Side-chain replacements in a minibinder against 3-phospho-D-glycerate guanylyltransferase

The target is 3-phospho-D-glycerate guanylyltransferase from Gammaproteobacteria. The site lies mostly on helices near the end of the sequence shown, with a few loop residues alongside, and mixes hydrophobic and charged side chains.

Target sequence: MFRARSRRDECYPVSTSAVIPIKQLENAKQRLAPILDTGERNNFFRAMVEDVLTAVEACTLVDEIVVVTRDPVVADLALSYEAEILDEPDNAGLIPSVSKAAGCLANKGTNVMMFLPGDVPLVTPEELEIVLEGFGRQAGAEFMIVPASDLGGSNCIACSPPDCMEFEFGENSFRRHLAISRRLDIEPCVAKLPGIGLDVDTPEDLAELSRILMESRLESNTHRYIRESGIMERMLEDFQKIG

Starting minibinder, 74 residues: MPTFREIVEDASLTGAESRALREAMTEEDYERLRAELKEYMKEKLPKLSESEKIYTAMIAFLLRVVGEELKKRR

Predicted structure:
């Protein structure tokens, strides 16, 4: 028992850990290789990871941040946000990483696991509150999912208990996760959230991000990197030369 | 197929819409948009805000990707 407090006047406390798998910075975002060189992809992905960690750190409903990685640069970055570091499993990939984290959290007695990738730079604390408010307070298992904006991928998942779901990330994973949840007799809750819904992986995603940032007054690490890196100038120059 | 000016000045395309346009673009469409982009850059680029330049650069780069893909289809 951690604290001796009256429980009559408070909601049942729910412990929530955010799980953010980040494989490595180098060689990240290979679909951007036609646009960005290796150093640019590294720095761009780092900027997105920083914006995700900043948003999660600012969300008061998140008690712990767990970063799943084997990259020491990522680990050092994550420690600056006071995150716990979990080593990637030997069989690399998103499914093993999230599944390992879910199992570890369940064994620790954590009530809620929320998965979020490192490449959703427009996520806000307010969106995370929409995912987590009231979550994990029912007697049975609970599952929340935020799809990618095109309804293909799974851009955020909350589970209570952490290990109540089976994960099948990849192409068309949103519908697969819905089917899995229903097979397990867990009625899924779906939230469509514009910030979390934009994972940035392709040149088209980068163009959409840039359009949104053009309309935004908020500074972010991702916006600052795009503005200050010289990438914009090089892209315009390169296009004229290919002509 | 929209004009380059409509794409950039309306600023309305999502990533999914941009992907659909890229996949549907013919070589004739590409050559027209490339010429329109070059004219747009000469006329407007010095007058654009920093944010507008960023978006323009990203659209120009998508067009370069299309050009490279069209070469592979030949």
């Amino acid at each position: 028992m951690f604290r001796a407090r009256s429980r009559r006047d408070e909601c049942y406390p729910v412990s929530t850990s955010a799980v953010i798998p980040i494989k490595q910075l180098e060689n990240a975002k290979q679909r951007l290789a036609p646009i960005l060189d290796t150093g640019e992809r590294n720095n761009f992905f780092r900027a997105m990871v920083e914006d995700v960690l900043t948003a999660v750190e600012a969300c008061t409903l998140v008690d712990e941040i767990v970063v799943v990685t084997r990259d020491p640069v990522v680990a050092d970055l994550a420690l600056s946000y006071e995150a716990e570091i979990l080593d990637e499993p030997d069989n690399a990939g998103l499914i093993p990483s999230v599944s390992k984290a879910a199992g570890c959290l369940a064994n620790k007695g954590t009530n809620v696991m929320m998965f979020l990738p490192g490449d959703v730079p427009l996520v806000t604390p307010e969106e995370l509150e929409i995912v987590l408010e009231g979550f994990g307070r029912q007697a049975g298992a609970e599952f929340m999912i935020v799809p990618a904006s095109d309804l293909g991928g799974s851009n955020c998942i909350a589970c209570s208990p952490p290990d109540c779901m089976e994960f099948e990330f990849g192409e068309n994973s949103f519908r697969r996760h819905l089917a899995i949840s229903r097979r397990l007799d867990i009625e899924p809750c779906v939230a469509k959230l514009p910030g979390i819904g934009l994972d940035v992986d392709t040149p088209e995603d980068l163009a959409e991000l840039s359009r949104i940032l053009m309309e935004s007054r908020l500074e972010s690490n991702t916006h600052r990197y795009i503005r200050e890196s010289g990438i914009m100038e090089r892209m315009l120059e390169d296009f004229q030369k290919i002509g | 197929m929209p004009t380059f000016r409509e794409i950039v000045e309306d600023a309305s395309l999502t990533g999914a819409e941009s992907r659909a346009l890229r996949e549907a673009m013919t070589e004739e469409d590409y050559e027209r948009l490339r010429a329109e982009l070059k004219e747009y850059m000469k006329e407007k680029l010095p007058k654009l805000s920093e944010s507008e330049k960023i978006y323009t650069a990203m659209i120009a780069f998508l067009l370069r990707v299309v050009g490279e893909e069209l070469k592979k289809r030949r």

All structures and binding effects here are computed, and experiments would be needed to confirm them. Each mutant makes one replacement in the best design so far.

1. Binder M58, in helix 4, lies against target L206, A207, S210 and M235. What is the likely effect of M to Q at position 58? Likely a loss in binding, so methionine stays. The glutamine cannot be placed reliably in the model. It is similar in length to methionine, which suggests that the cost comes from bringing a polar amide into a largely hydrophobic patch.

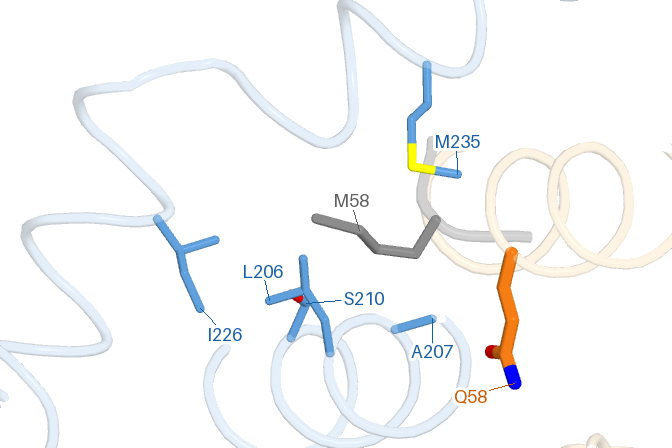
M to Q at position 58, with the old side chain in gray, the new one in orange, and target L206, A207, S210, I226 and M235 in blue. The close-ups each come from a single predicted structure, whose polar contacts are dashed; the description keeps to bonds found in a majority of the models.

2. Binder A11 sits in a loop and touches target R211. Does A to F at position 11 enhance binding? No, predicted binding is essentially unaltered, and alanine is kept. The phenylalanine meets target M214 instead of R211, while binder K53 loses contact with target M232. The larger side chain seems to trade contacts without a net benefit.

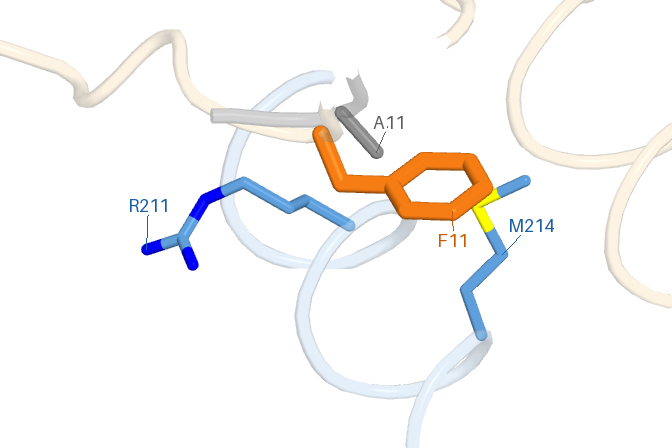
A to F at position 11, beside target R211 and M214.

3. Binder A57, in helix 4, faces target M232, M235 and L236. Does A to Y at position 57 make the binder bind better? No, computed binding stays about the same, so the replacement is dropped. Tyrosine keeps M235 and L236 but gives up M232. Elsewhere, binder A11 gains a backbone hydrogen bond to target R211 and binder M58 reaches target M232, while binder M41 and K53 part from target Q240 and M232, respectively. These shifts may cancel out.

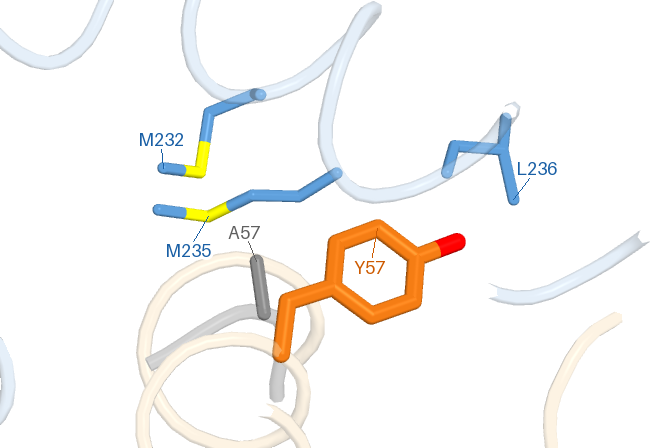
A to Y at position 57, with target M232, M235 and L236.

4. Binder S51, in helix 4, rests against target M214. Is binding tighter or looser after S to D at position 51? Tighter, by prediction, and this mutant becomes the best design so far. Aspartate still touches M214 and adds a hydrogen bond to target H223 and a salt bridge with target R227. Pairing the carboxylate with these partners probably outweighs the contacts lost between binder M58 and target S210 and between binder F61 and target M235.

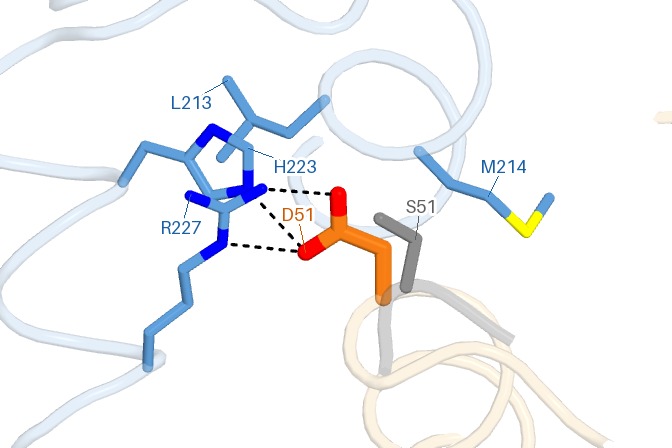
S to D at position 51, among target L213, M214, H223 and R227.

5. Binder Y55, in helix 4, spans target S210, R211 and M214. Does Y to D at position 55 help, hurt or make no difference? It hurts predicted binding badly, and tyrosine stays. The position of the aspartate is uncertain. Although an acid might in principle pair with R211, such a short side chain probably cannot replace the broad packing surface of the ring.

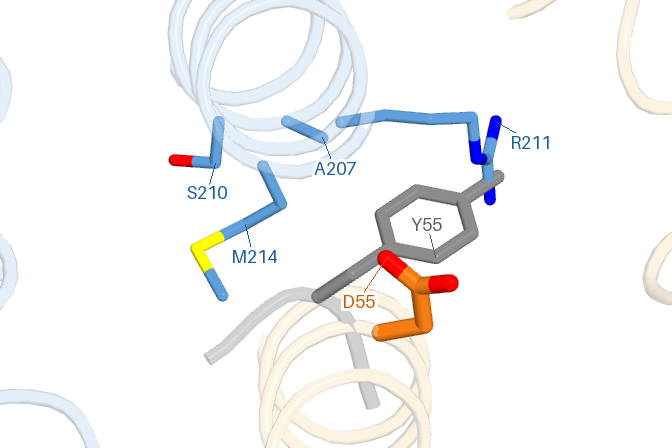
Y to D at position 55, with target A207, S210, R211 and M214.

6. Binder E52, in helix 4, also touches target M214. What is the likely effect of E to L at position 52? Likely a loss in binding, so glutamate is retained. Leucine touches the same methionine, and the contacts do not explain the loss. A hydrophobic neighbor evidently does not guarantee that a hydrophobic replacement will help.

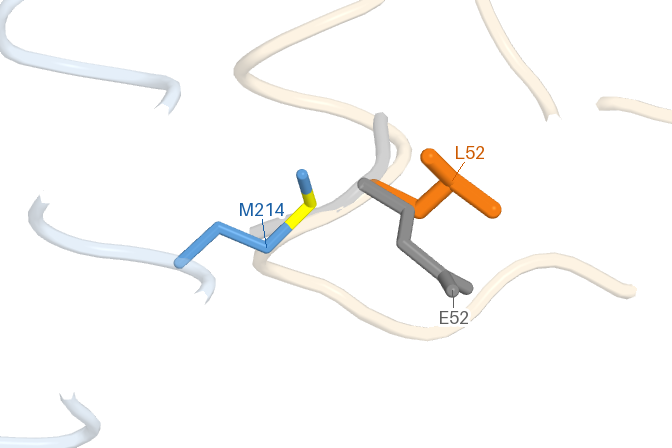
E to L at position 52, beside target M214.

7. In the best design so far, binder K38 in helix 3 contacts target F239 and G243 and hydrogen-bonds to the G243 backbone. Does K to H at position 38 enhance binding? No, modelled binding is about the same, and lysine stays. Histidine makes no lasting contact with the target, and binder A60 loses touch with F239. The lysine's interactions therefore appear to contribute little.

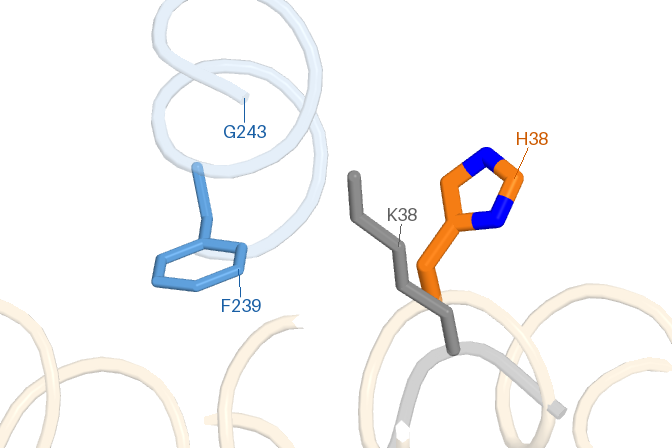
K to H at position 38, near target F239 and G243.

8. Binder L37, in helix 3, leans on target F239. Does L to A at position 37 make the binder bind better? Yes, predicted binding goes up, and A37 is carried forward with D51. Alanine still touches F239. Binder F61 regains target M235 while leaving target P34 and P203, binder V65 picks up P34, and binder M41 loses target Q240. The smaller side chain may let the helices settle more comfortably against the site.

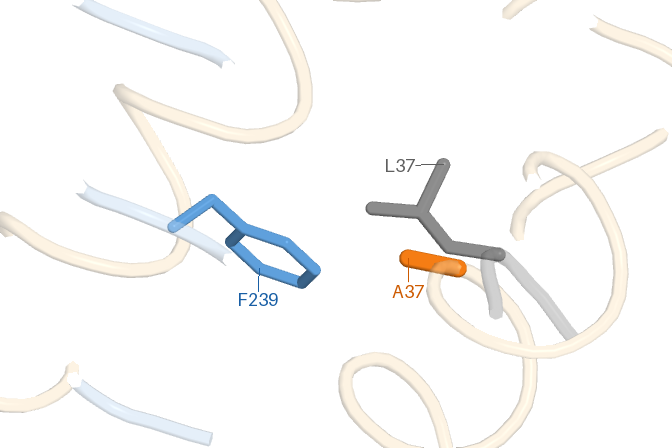
L to A at position 37, beside target F239.

9. Binder S18, in helix 2, touches target E204. Is binding tighter or looser after S to L at position 18? It is computed to be tighter, so L18 joins the best design so far. Leucine has the same partner, which leaves the cause open. One possibility is that it covers more of the glutamate's nonpolar stem; another is that it steadies helix 2, since leucine favors helices more than serine does.

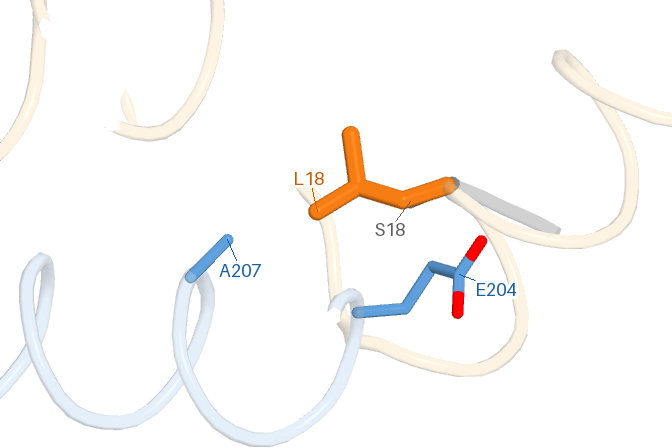
S to L at position 18, with target E204 and A207.

10. Binder K38 now touches only target F239. Does K to R at position 38 help, hurt or make no difference? The predicted effect is neutral, and lysine is kept. Arginine holds on to F239 and hydrogen-bonds to the backbone of target I242 and G243, while binder R34 gains contact with G243. Bonds to this chain end may be worth little because it is likely to be mobile and exposed to water.

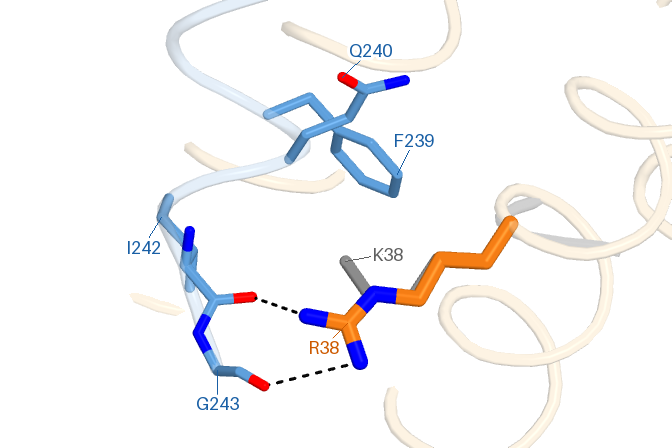
K to R at position 38, near target F239, Q240, I242 and G243.

11. Binder F61, in helix 4, sits against target I35 and M235. What is the likely effect of F to G at position 61? Likely a gain in binding, and G61 is carried forward. Glycine only grazes I35, but binder L63 gains contact with target F239, and binder R64 forms a hydrogen bond to the backbone of target P34. Glycine usually destabilizes a helix, so the gain suggests that the bulky ring hinders its neighbors' fit.

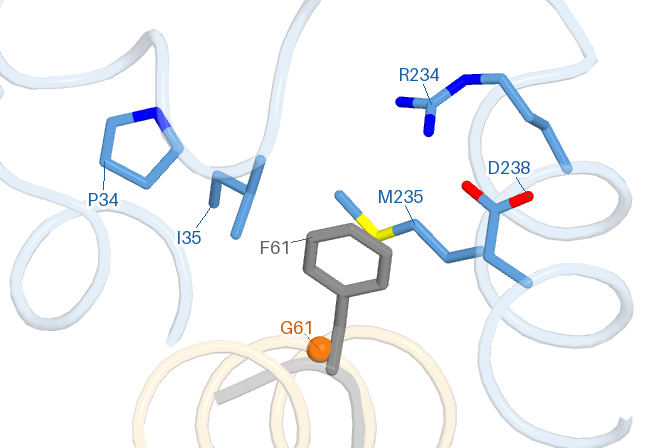
F to G at position 61, with target P34, I35, R234, M235 and D238.

12. Binder K38 at this stage touches target F239 and hydrogen-bonds to the backbone of target I242. Does K to G at position 38 enhance binding? No, binding is expected to be much the same, so lysine remains. Glycine makes only a glancing contact with F239. Taken with histidine and arginine, this suggests that the interface depends little on the side chain here.

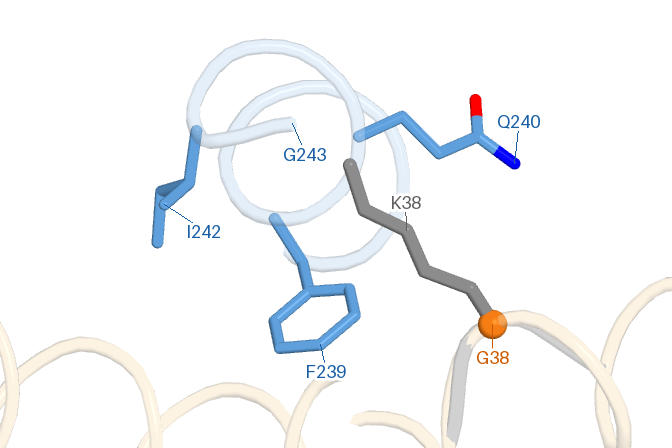
K to G at position 38, near target F239, Q240, I242 and G243.

13. Binder Y55 still lies across target S210, R211 and M214. Does Y to R at position 55 make the binder bind better? No, it is predicted to bind far worse, and tyrosine is retained. Arginine touches R211 and M214 and hydrogen-bonds to the backbone of target A207, but loses S210. Binder A11 swaps its packing against R211 for a backbone hydrogen bond. Repulsion from R211 may contribute, but since both charges fare badly here, loss of the neutral aromatic ring is the likelier shared cause.

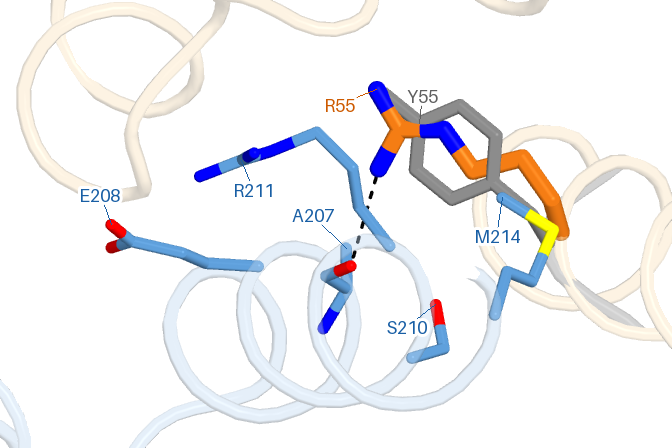
Y to R at position 55, with target A207, E208, S210, R211 and M214.

14. Binder R34, in helix 3, touches target I242 and hydrogen-bonds to its backbone. Is binding tighter or looser after R to V at position 34? Neither, really, according to the prediction, so arginine stays. Valine contacts target F239 instead, while binder K38 loses F239 and binder L45 loses target L236. Again, a hydrogen bond to the target's tail appears dispensable.

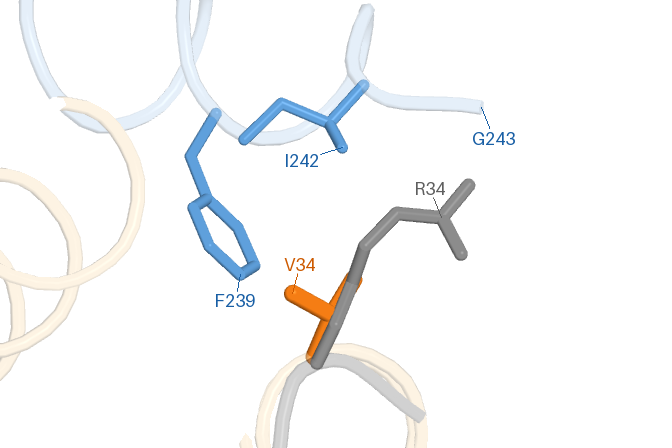
R to V at position 34, near target F239, I242 and G243.

15. Binder L63, in helix 4, contacts target F239. Does L to I at position 63 help, hurt or make no difference? It makes no real difference to computed binding, and leucine is kept. Isoleucine also touches F239, presumably offering the ring a similar hydrophobic surface.

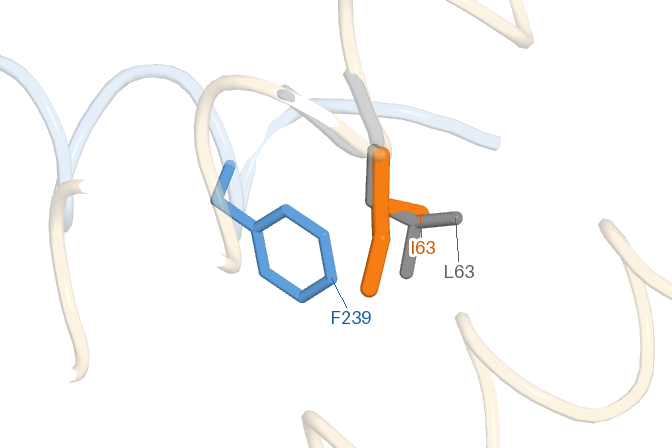
L to I at position 63, beside target F239.

The best design overall combines S to D at position 51, L to A at position 37, S to L at position 18 and F to G at position 61. It is predicted to bind far better than the start, and its interface is modelled with confidence.

Final sequence: MPTFREIVEDASLTGAELRALREAMTEEDYERLRAEAKEYMKEKLPKLSEDEKIYTAMIAGLLRVVGEELKKRR

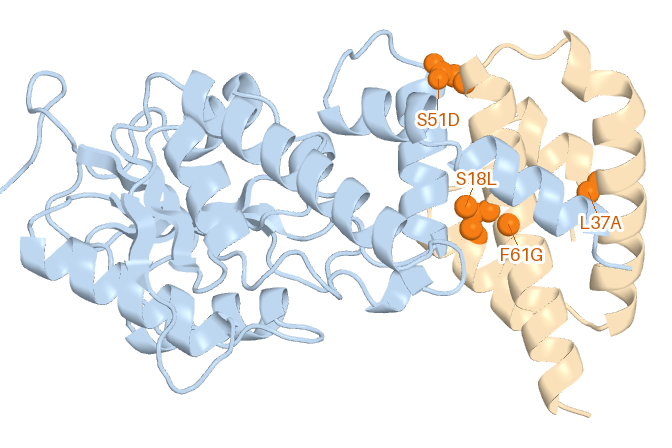
The whole final complex, with the target in pale blue, the binder in pale orange and the side chains that differ from the start as orange spheres.

Against this target, the predictions favor an interface built around binder helix 4. They prefer aromatic Y55 against target S210, R211 and M214, hydrophobic M58 against target L206, A207 and M235, and acidic D51 beside target H223 and R227. Small residues do better than the original bulky ones at binder positions 37 and 61. In helix 2, leucine is preferred to serine at position 18, near the untested salt bridges from binder R19 and R22 to target D205 and E204.

The predictions argue against a charge at binder position 55, glutamine at 58 and leucine in place of E52. The replacements tried at binder positions 11, 34, 38, 57 and 63 change little, so extra bulk or more hydrogen bonds to the target's tail look less promising than a good fit along helix 4.